# Tuning a minibinder against a universal stress protein

The target was a universal stress protein from Myxococcales.

Target sequence: MSDAAHPEIFQRILVPVDFVDAGDDELEPGAQAVVVNDHRIVFTGPTLRAITMATALGRVTGATVRLVHSTPPLQTSTVYSGPVSLPSALIQEIHDRAKATSTEALQKIGPEFAEGVTLEFAVRPGQPLAVVLEEAERFRPDLIVMAASGRSRVARFFVGSTADRVIRQASCPVMVVPADGR

Starting minibinder sequence: MEVKFEIDEEELKKSKKDDKEIKKMKKKAEAIAEVLKEMIRNDSYIIYFNLDKGHYIPVEFRLD

Predicted starting complex, target first:
Amino acid sequence: MSDAAHPEIFQRILVPVDFVDAGDDELEPGAQAVVVNDHRIVFTGPTLRAITMATALGRVTGATVRLVHSTPPLQTSTVYSGPVSLPSALIQEIHDRAKATSTEALQKIGPEFAEGVTLEFAVRPGQPLAVVLEEAERFRPDLIVMAASGRSRVARFFVGSTADRVIRQASCPVMVVPADGR
Amino acid sequence: MEVKFEIDEEELKKSKKDDKEIKKMKKKAEAIAEVLKEMIRNDSYIIYFNLDKGHYIPVEFRLD
Repeated sequence: MSDAAHPEIFQRILVPVDFVDAGDDELEPGAQAVVVNDHRIVFTGPTLRAITMATALGRVTGATVRLVHSTPPLQTSTVYSGPVSLPSALIQEIHDRAKATSTEALQKIGPEFAEGVTLEFAVRPGQPLAVVLEEAERFRPDLIVMAASGRSRVARFFVGSTADRVIRQASCPVMVVPADGR
Repeated sequence: MEVKFEIDEEELKKSKKDDKEIKKMKKKAEAIAEVLKEMIRNDSYIIYFNLDKGHYIPVEFRLD
């Protein structure tokens, strides 16, 4: 590979990835859908551009790129607020299904981006901010590449709520991909 | 392909970091620009360098 003077930067790139079950909703420009167990899972344009940017960088630098997705915490996946606890076997089954579905979605979208780069997936239960920061502690990235949270871009400093919180708390540089693809 | 970058000078002044830390950030930005030159894209990107907890320096990279 190249003997460029830059092999020591962007060797470990973390990409927070969000996706939703869209049902019949019309796809936004740049979005892609995959089908997993009769669910139509949609990756937004900004999310896909973040993956594209990270893997393009990774092909240049020889990086490992890790995609991280948060699944809802088991106690809040059904919007419960009472003292009811679920049997542990059911809790585990719900968790296993969410993890499997999300992992399959990543595996279906991933090959498009994997040429020439080491691509890894992590699926963790928890709130998005916590999952991203905890995965950064495990993975020790030297760059985080993430999508804006779908708000309209305002100048070059647009930041969504999760992206803004990651930028404020990350211990490495953060690249934010604009919502409008420009 | 040429990559240029602009540092947000207003935020840089607020950082109160010494010249050594600022120089390290600028050197990293230069290295990033060199990596970006090898990409086939015509977009601009903002990278946020977190120099202090809760304070970050936006650096915009543009591909010509």

Every structure and every change in binding described here was predicted by computation rather than measured.

## Round 1: D8H, Y48N, K53F and R62N

In the binder's second strand, Tyr48 lay against the target's Ile167 and Val176 and paired its backbone with that of Val174. Binder loop residues Asp8 and Lys53 only grazed the target's Phe157 and Arg168, respectively, while Arg62 had no lasting contact.

The variant came out far behind in the prediction, leaving the starting design as the incumbent. It could not be placed reliably on the target. Replacing the ring of Tyr48 with a small polar group was a plausible cause, although the mutations were not separated.

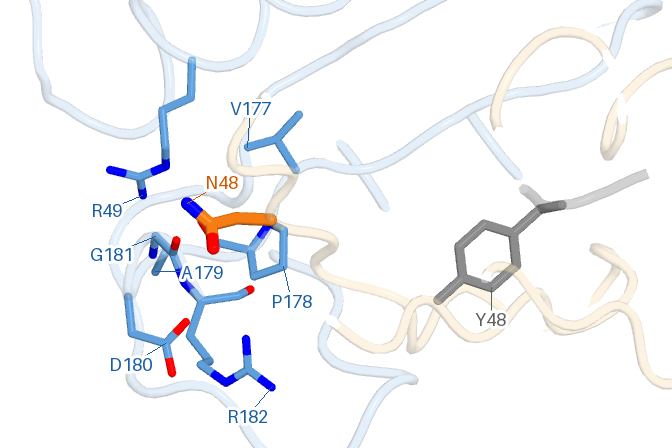
Y48N, with the variant laid onto the earlier pose, showing the old side chain in gray, the new one in orange and target residues including Arg49, Val177 and Pro178 in blue. The close-ups each come from a single predicted structure, whose polar contacts are dashed; the text follows the consensus of the predictions, so the two can differ.

## Round 2: K28R

Lys28, in the binder's second helix, made glancing contact with the target's Pro173. With arginine in its place, predicted binding was essentially unchanged, and the mutation was not kept.

Arg28 rested more fully on that proline, while a salt bridge between binder Glu60 and target Arg156 disappeared. One long, positive side chain apparently served about as well as the other.

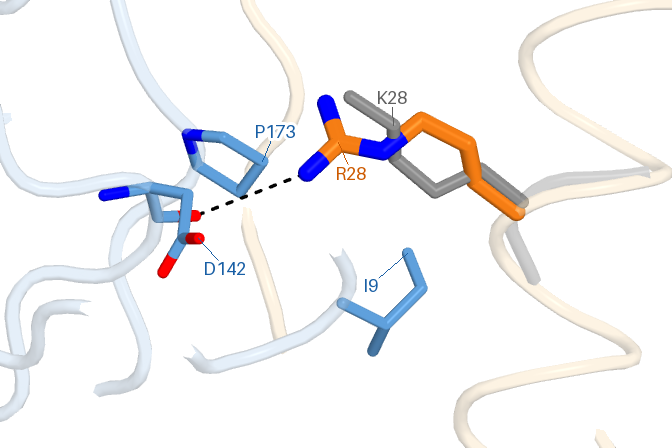
K28R beside the target's Ile9, Asp142 and Pro173.

## Round 3: R41M

Arg41 sat in a binder loop and had no persistent partner on the target. Methionine there was predicted to stabilize the complex, and this variant became the incumbent.

Met41 found no regular partner either, so its own contacts did not explain the gain. Elsewhere, binder Lys28 settled against target Ile9 and binder Ile47 against target Pro173, suggesting an indirect effect. The salt bridge from binder Glu60 was again lost and appeared dispensable.

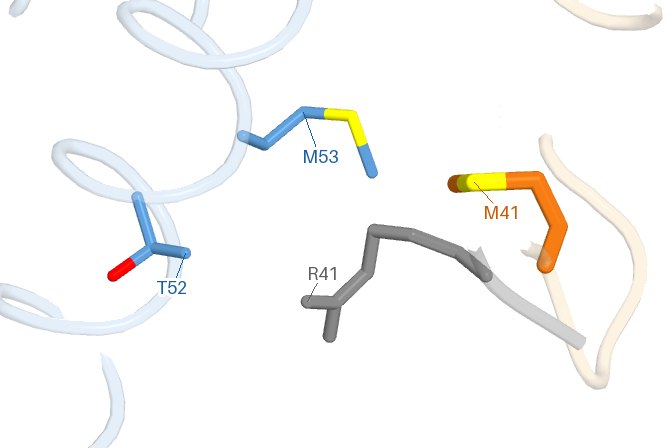
R41M with the target's Thr52 and Met53.

## Round 4: E34D, E38K, D43V and G54L

On the binder's second helix, Glu34 brushed the target's His6, while Glu38 hydrogen-bonded to that histidine and leaned on target Val60. In the binder's loops, Asp43 touched target Arg182, and Gly54 made a backbone hydrogen bond to target Arg168.

Predicted binding was sharply reduced, and the incumbent stayed. No trustworthy bound arrangement emerged. Reversing the charge at position 38 may have hurt, as may replacing a glycine, which can adopt backbone angles that leucine resists.

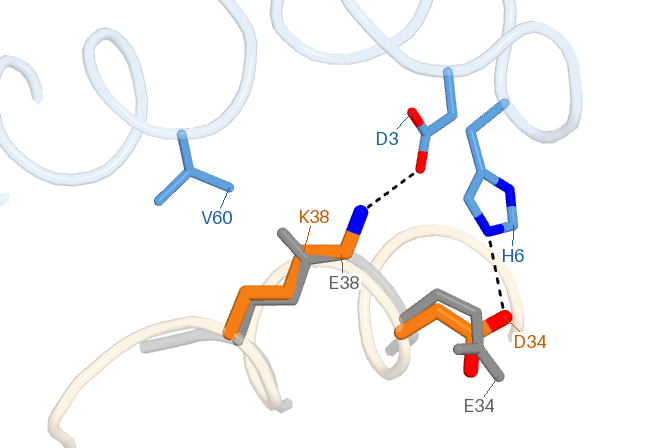
E38K and E34D near the target's Asp3, His6 and Val60.

## Round 5: S44A, Y45K, Y48K and N50T

These mutations ran from a binder loop into its second strand. Ser44 had no stable contact, Tyr45 rested on target Met53, and Tyr48 covered target Ile167 and Val176. Asn50 hydrogen-bonded to the target backbone at Ile167 and Arg168.

The modelled interaction got much weaker, and the set was dropped. With no dependable placement, the cause remained uncertain, but lysines would be poor substitutes for aromatic rings against hydrophobic surfaces, where burying a charge is costly.

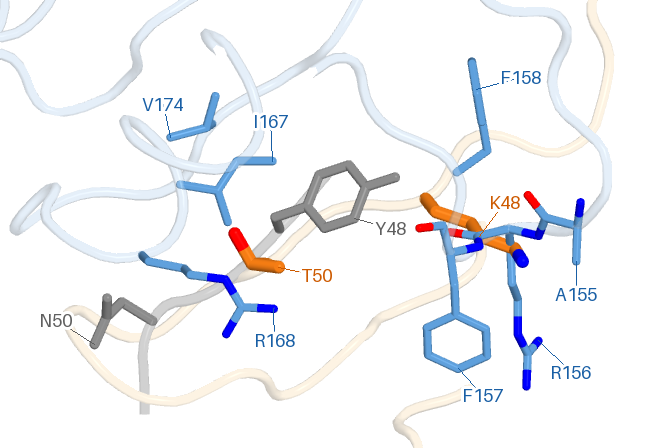
Y48K and N50T, with the variant laid onto the earlier pose, among target residues including Phe157, Ile167, Arg168 and Val174.

## Round 6: Y48L

The binder's Tyr48, which lay on target Ile167 and Val176, was changed alone to leucine. The variant finished about level with the incumbent in the prediction and was not adopted.

Leu48 kept the backbone hydrogen bond to target Val174 and nestled against Val154 and Ile167. Taken with the asparagine and lysine variants, this suggested that hydrophobic character mattered here more than the ring itself.

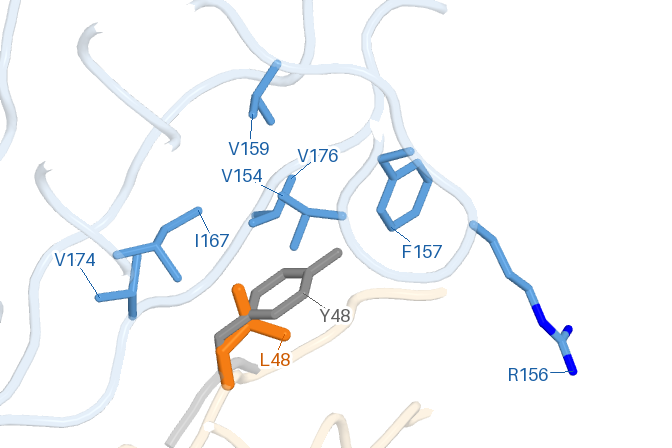
Y48L among target residues including Val154, Ile167, Val174 and Val176.

## Round 7: N50M

Methionine replaced the binder's Asn50, which had hydrogen-bonded to the target backbone at Ile167 and Arg168. The change was expected to reduce affinity, so asparagine stayed.

Met50 only skimmed the target's Arg168, Gln169 and Ala170. Its side chain cannot donate a hydrogen bond, which probably made it a poor match for this exposed stretch of backbone.

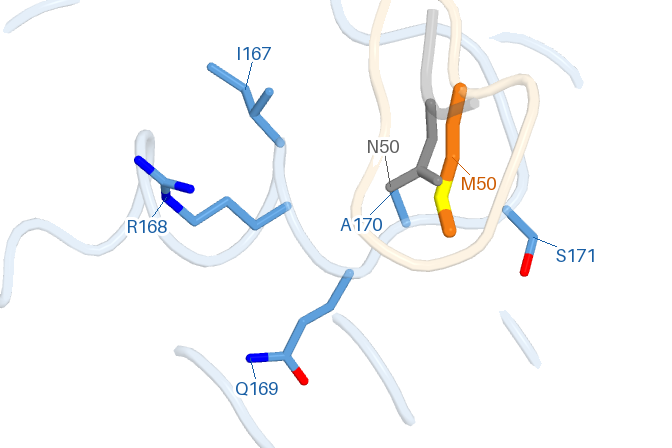
N50M beside the target segment from Ile167 to Ser171.

## Round 8: K28Q, E34R, V35L and Y45F

On the binder's helix, Lys28 touched target Ile9 and Pro173, Glu34 grazed target His6, and Val35 sat among target His6, Ile9, Phe10, Val60 and Thr61. Binder Tyr45 rested on target Met53. Together, the mutations were predicted to destabilize the complex and were discarded.

Gln28 lost regular contact, and Arg34 remained peripheral. Leu35 traded target His6 for Leu57, while Phe45 added target Met175. Neighboring contacts also slipped, including binder Ala31 on target Ile9. The helix may have fitted less well, but no single mutation could be blamed.

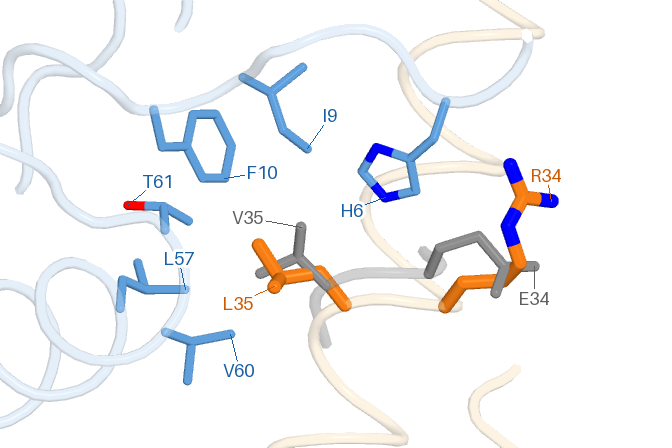
V35L and E34R with the target's His6, Ile9, Phe10, Leu57, Val60 and Thr61.

## Round 9: V35F

The binder's Val35, surrounded by target His6, Ile9, Phe10, Val60 and Thr61, was enlarged to phenylalanine. The modelled interaction got weaker, and the incumbent held.

Phe35 kept those neighbors except Phe10. Binder Ala31 also parted from target Ile9, and binder Glu38 from target Val60. A ring at this point on the helix may have propped nearby residues away from the surface.

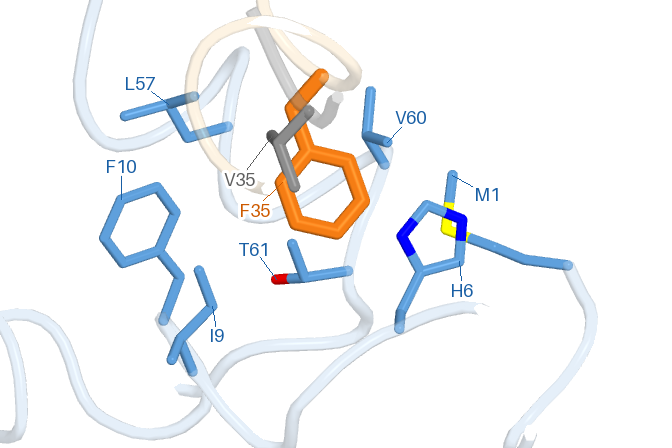
V35F among target residues including His6, Ile9, Phe10, Val60 and Thr61.

## Round 10: N50H

Histidine replaced binder Asn50, the hydrogen-bonding partner of the target backbone at Ile167 and Arg168. This variant came out behind in the prediction and was set aside.

His50 still bonded to the target backbone, at Ile167 and Ala170, and lay against Arg168. However, binder Gly54 lost its backbone bond to that arginine. Hydrogen bonding alone thus seemed insufficient, and asparagine's compact shape probably mattered too.

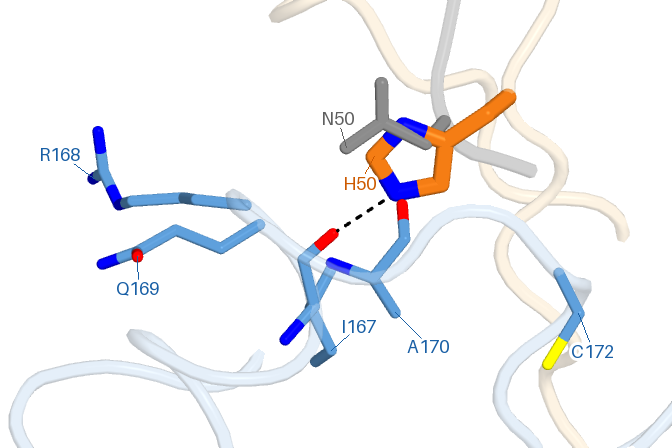
N50H with the target's Ile167, Arg168, Gln169, Ala170 and Cys172.

## Round 11: D18T, A31F, D43V and I46T

Binder Asp18 had no lasting target contact. Ala31, on the second helix, touched target Ile9, and loop residue Asp43 touched target Arg182. Ile46, in the second strand, lightly met target Val174, Met175 and Val176. Predicted binding was improved, and all four mutations entered the incumbent.

The binder shifted on the target. Phe31 spread across target Ile9, Phe10, Leu57, Val60 and Thr61, taking over much of the patch held by binder Val35, which moved onto Leu57. Val43 met target Pro178, and Thr46 formed a backbone hydrogen bond with target Val176. Filling a largely hydrophobic patch with a ring was an attractive explanation, though A31F was never tested alone.

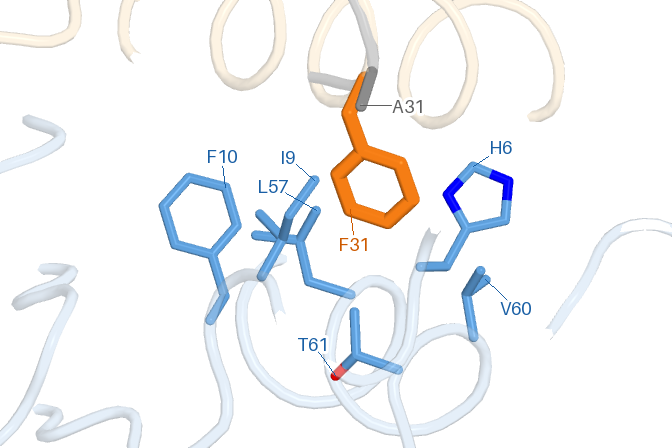
A31F, with the old binder laid onto the new pose, beside the target's His6, Ile9, Phe10, Leu57, Val60 and Thr61.

## Round 12: K28R, F31Y, Y45E and E60A

Binder Lys28 and Phe31 shared the target's Ile9 and Phe10, with Phe31 also reaching target Leu57, Val60 and Thr61. Binder Tyr45 now lay on target Val177 and Pro178, while Glu60 had no consistent partner. The combination was predicted to destabilize the complex greatly and was rejected.

The binder shifted again. Tyr31 retained only target Ile9, Arg28 just grazed target Asp142 and Pro173, and Glu45 lay among target Met53, Met175, Val177 and Pro178. Bringing a hydroxyl and a charge to nonpolar surfaces was probably costly, although their separate effects were unknown.

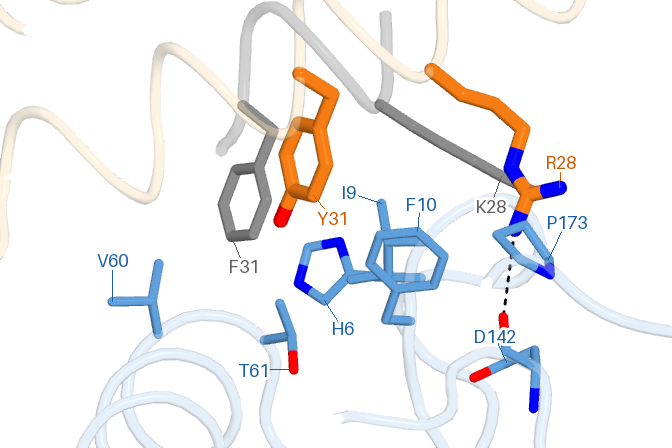
F31Y and K28R with target residues including Ile9, Phe10, Asp142 and Pro173.

## Round 13: S44R

Binder loop residue Ser44, in faint contact with target Pro178, became arginine. Predicted binding stayed about the same, and so did the incumbent.

Arg44 was equally peripheral, which likely left room for its size and charge. Binder Asn50 lost a hydrogen bond to the backbone of target Ser171 without evident cost.

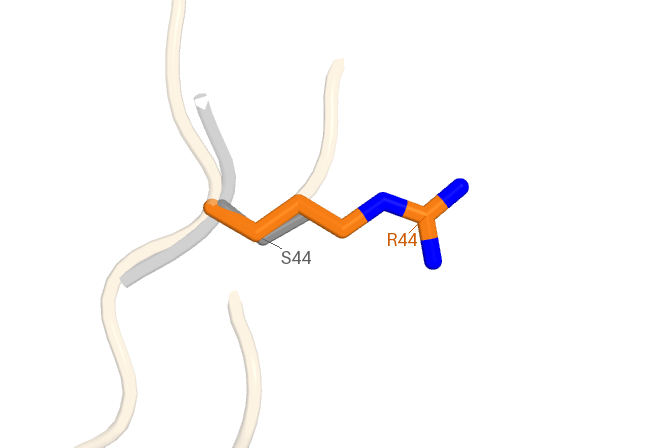
S44R, with no target residue close enough to be drawn.

## Round 14: Y45F

This mutation removed the hydroxyl from binder Tyr45, which rested on target Val177 and Pro178. It was expected to reduce affinity and was not carried forward.

Phe45 lay against target Met53 and Met175 instead. Binder Ile47 lost contact with target Pro173, and binder Asn50 lost its bond to target Ser171. The relocated ring may have disturbed the adjoining strand, so greater hydrophobicity alone did not appear to help.

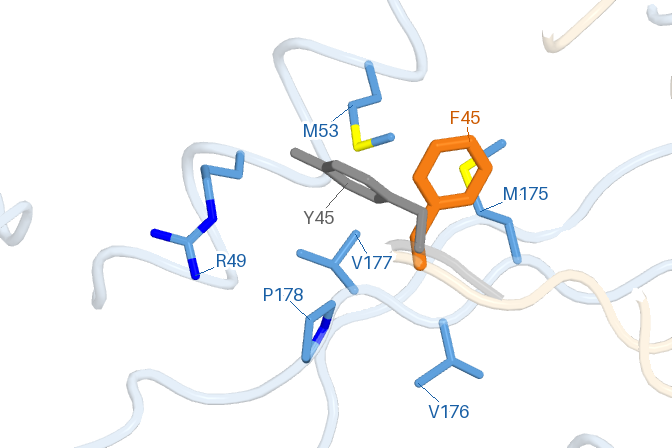
Y45F among target residues including Met53, Met175, Val177 and Pro178.

## Round 15: S44P

Proline replaced binder Ser44 at its slight contact with target Pro178. Predicted binding was reduced, and serine remained.

Pro44 made the same marginal contact, while binder Tyr45 gained target Met175 and binder Ile47 lost target Pro173. Since arginine had been tolerated here, the likelier problem was proline's restriction of the backbone.

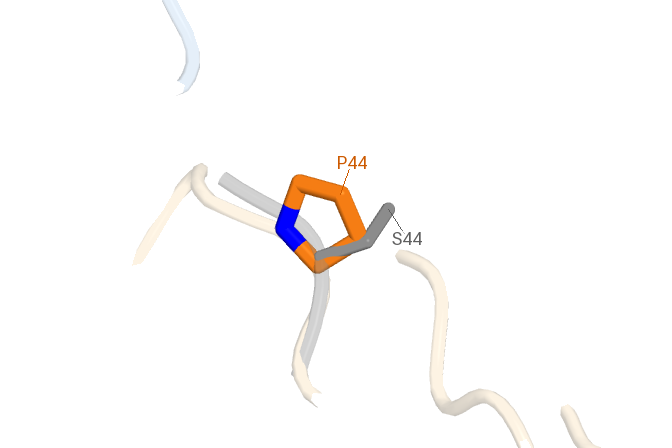
S44P, with no target residue near enough to appear.

## Round 16: Y45P

Proline replaced binder Tyr45, which lay on target Val177 and Pro178 just before the binder's second strand. The variant came out far ahead in the prediction and became the incumbent.

Pro45 sat against target Met175. Binder Met41 reached target Arg49, Asn50 switched its hydrogen bond from the backbone of target Ser171 to Ala170, and binder Val43 left target Pro178. Phenylalanine had also touched Met175 without benefit, so proline more plausibly helped by holding the loop in a shape suited to strand pairing.

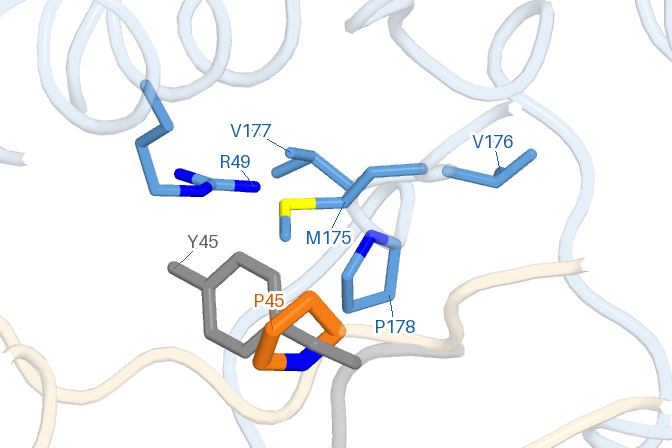
Y45P with the target's Arg49, Met175, Val176, Val177 and Pro178.

## The resulting design

The best design overall carried D18T, A31F, R41M, D43V, Y45P and I46T, and its modelled interaction was much stronger than that of the starting design.

Final sequence: MEVKFEIDEEELKKSKKTDKEIKKMKKKAEFIAEVLKEMIMNVSPTIYFNLDKGHYIPVEFRLD

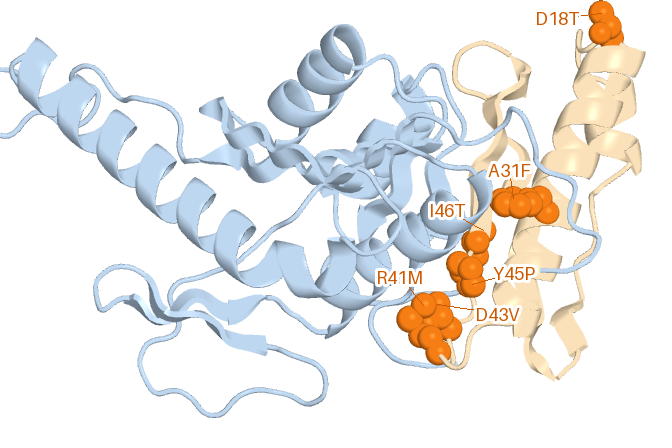
The whole final complex, with the target in pale blue, the binder in pale orange and side chains that differ from the start as orange spheres.

## What this target wanted from a binder

The predictions favored a hydrophobic helix face. Binder Phe31 covered the target patch around Ile9, Phe10 and Leu57, supported by binder Lys28 and Ile32. The binder's Val35, Leu36 and Met39 extended that face over target Met53, Ala56 and Leu57.

They also favored a strand paired with target Val174 and Val176 through the backbones of binder positions 48 and 46, with binder Ile47 and Phe49 on target Pro173. In the binder, position 48 accepted tyrosine or leucine, position 50 did best with a compact, hydrogen-bonding asparagine, and the preceding loop benefited from methionine at 41 and proline at 45.

The predictions argued against phenylalanine at binder position 35 or 45, proline at 44, and methionine or histidine at 50. Less certainly, because the mutations came in groups, they disfavored tyrosine at 31, a charge at 45, and asparagine or lysine at 48.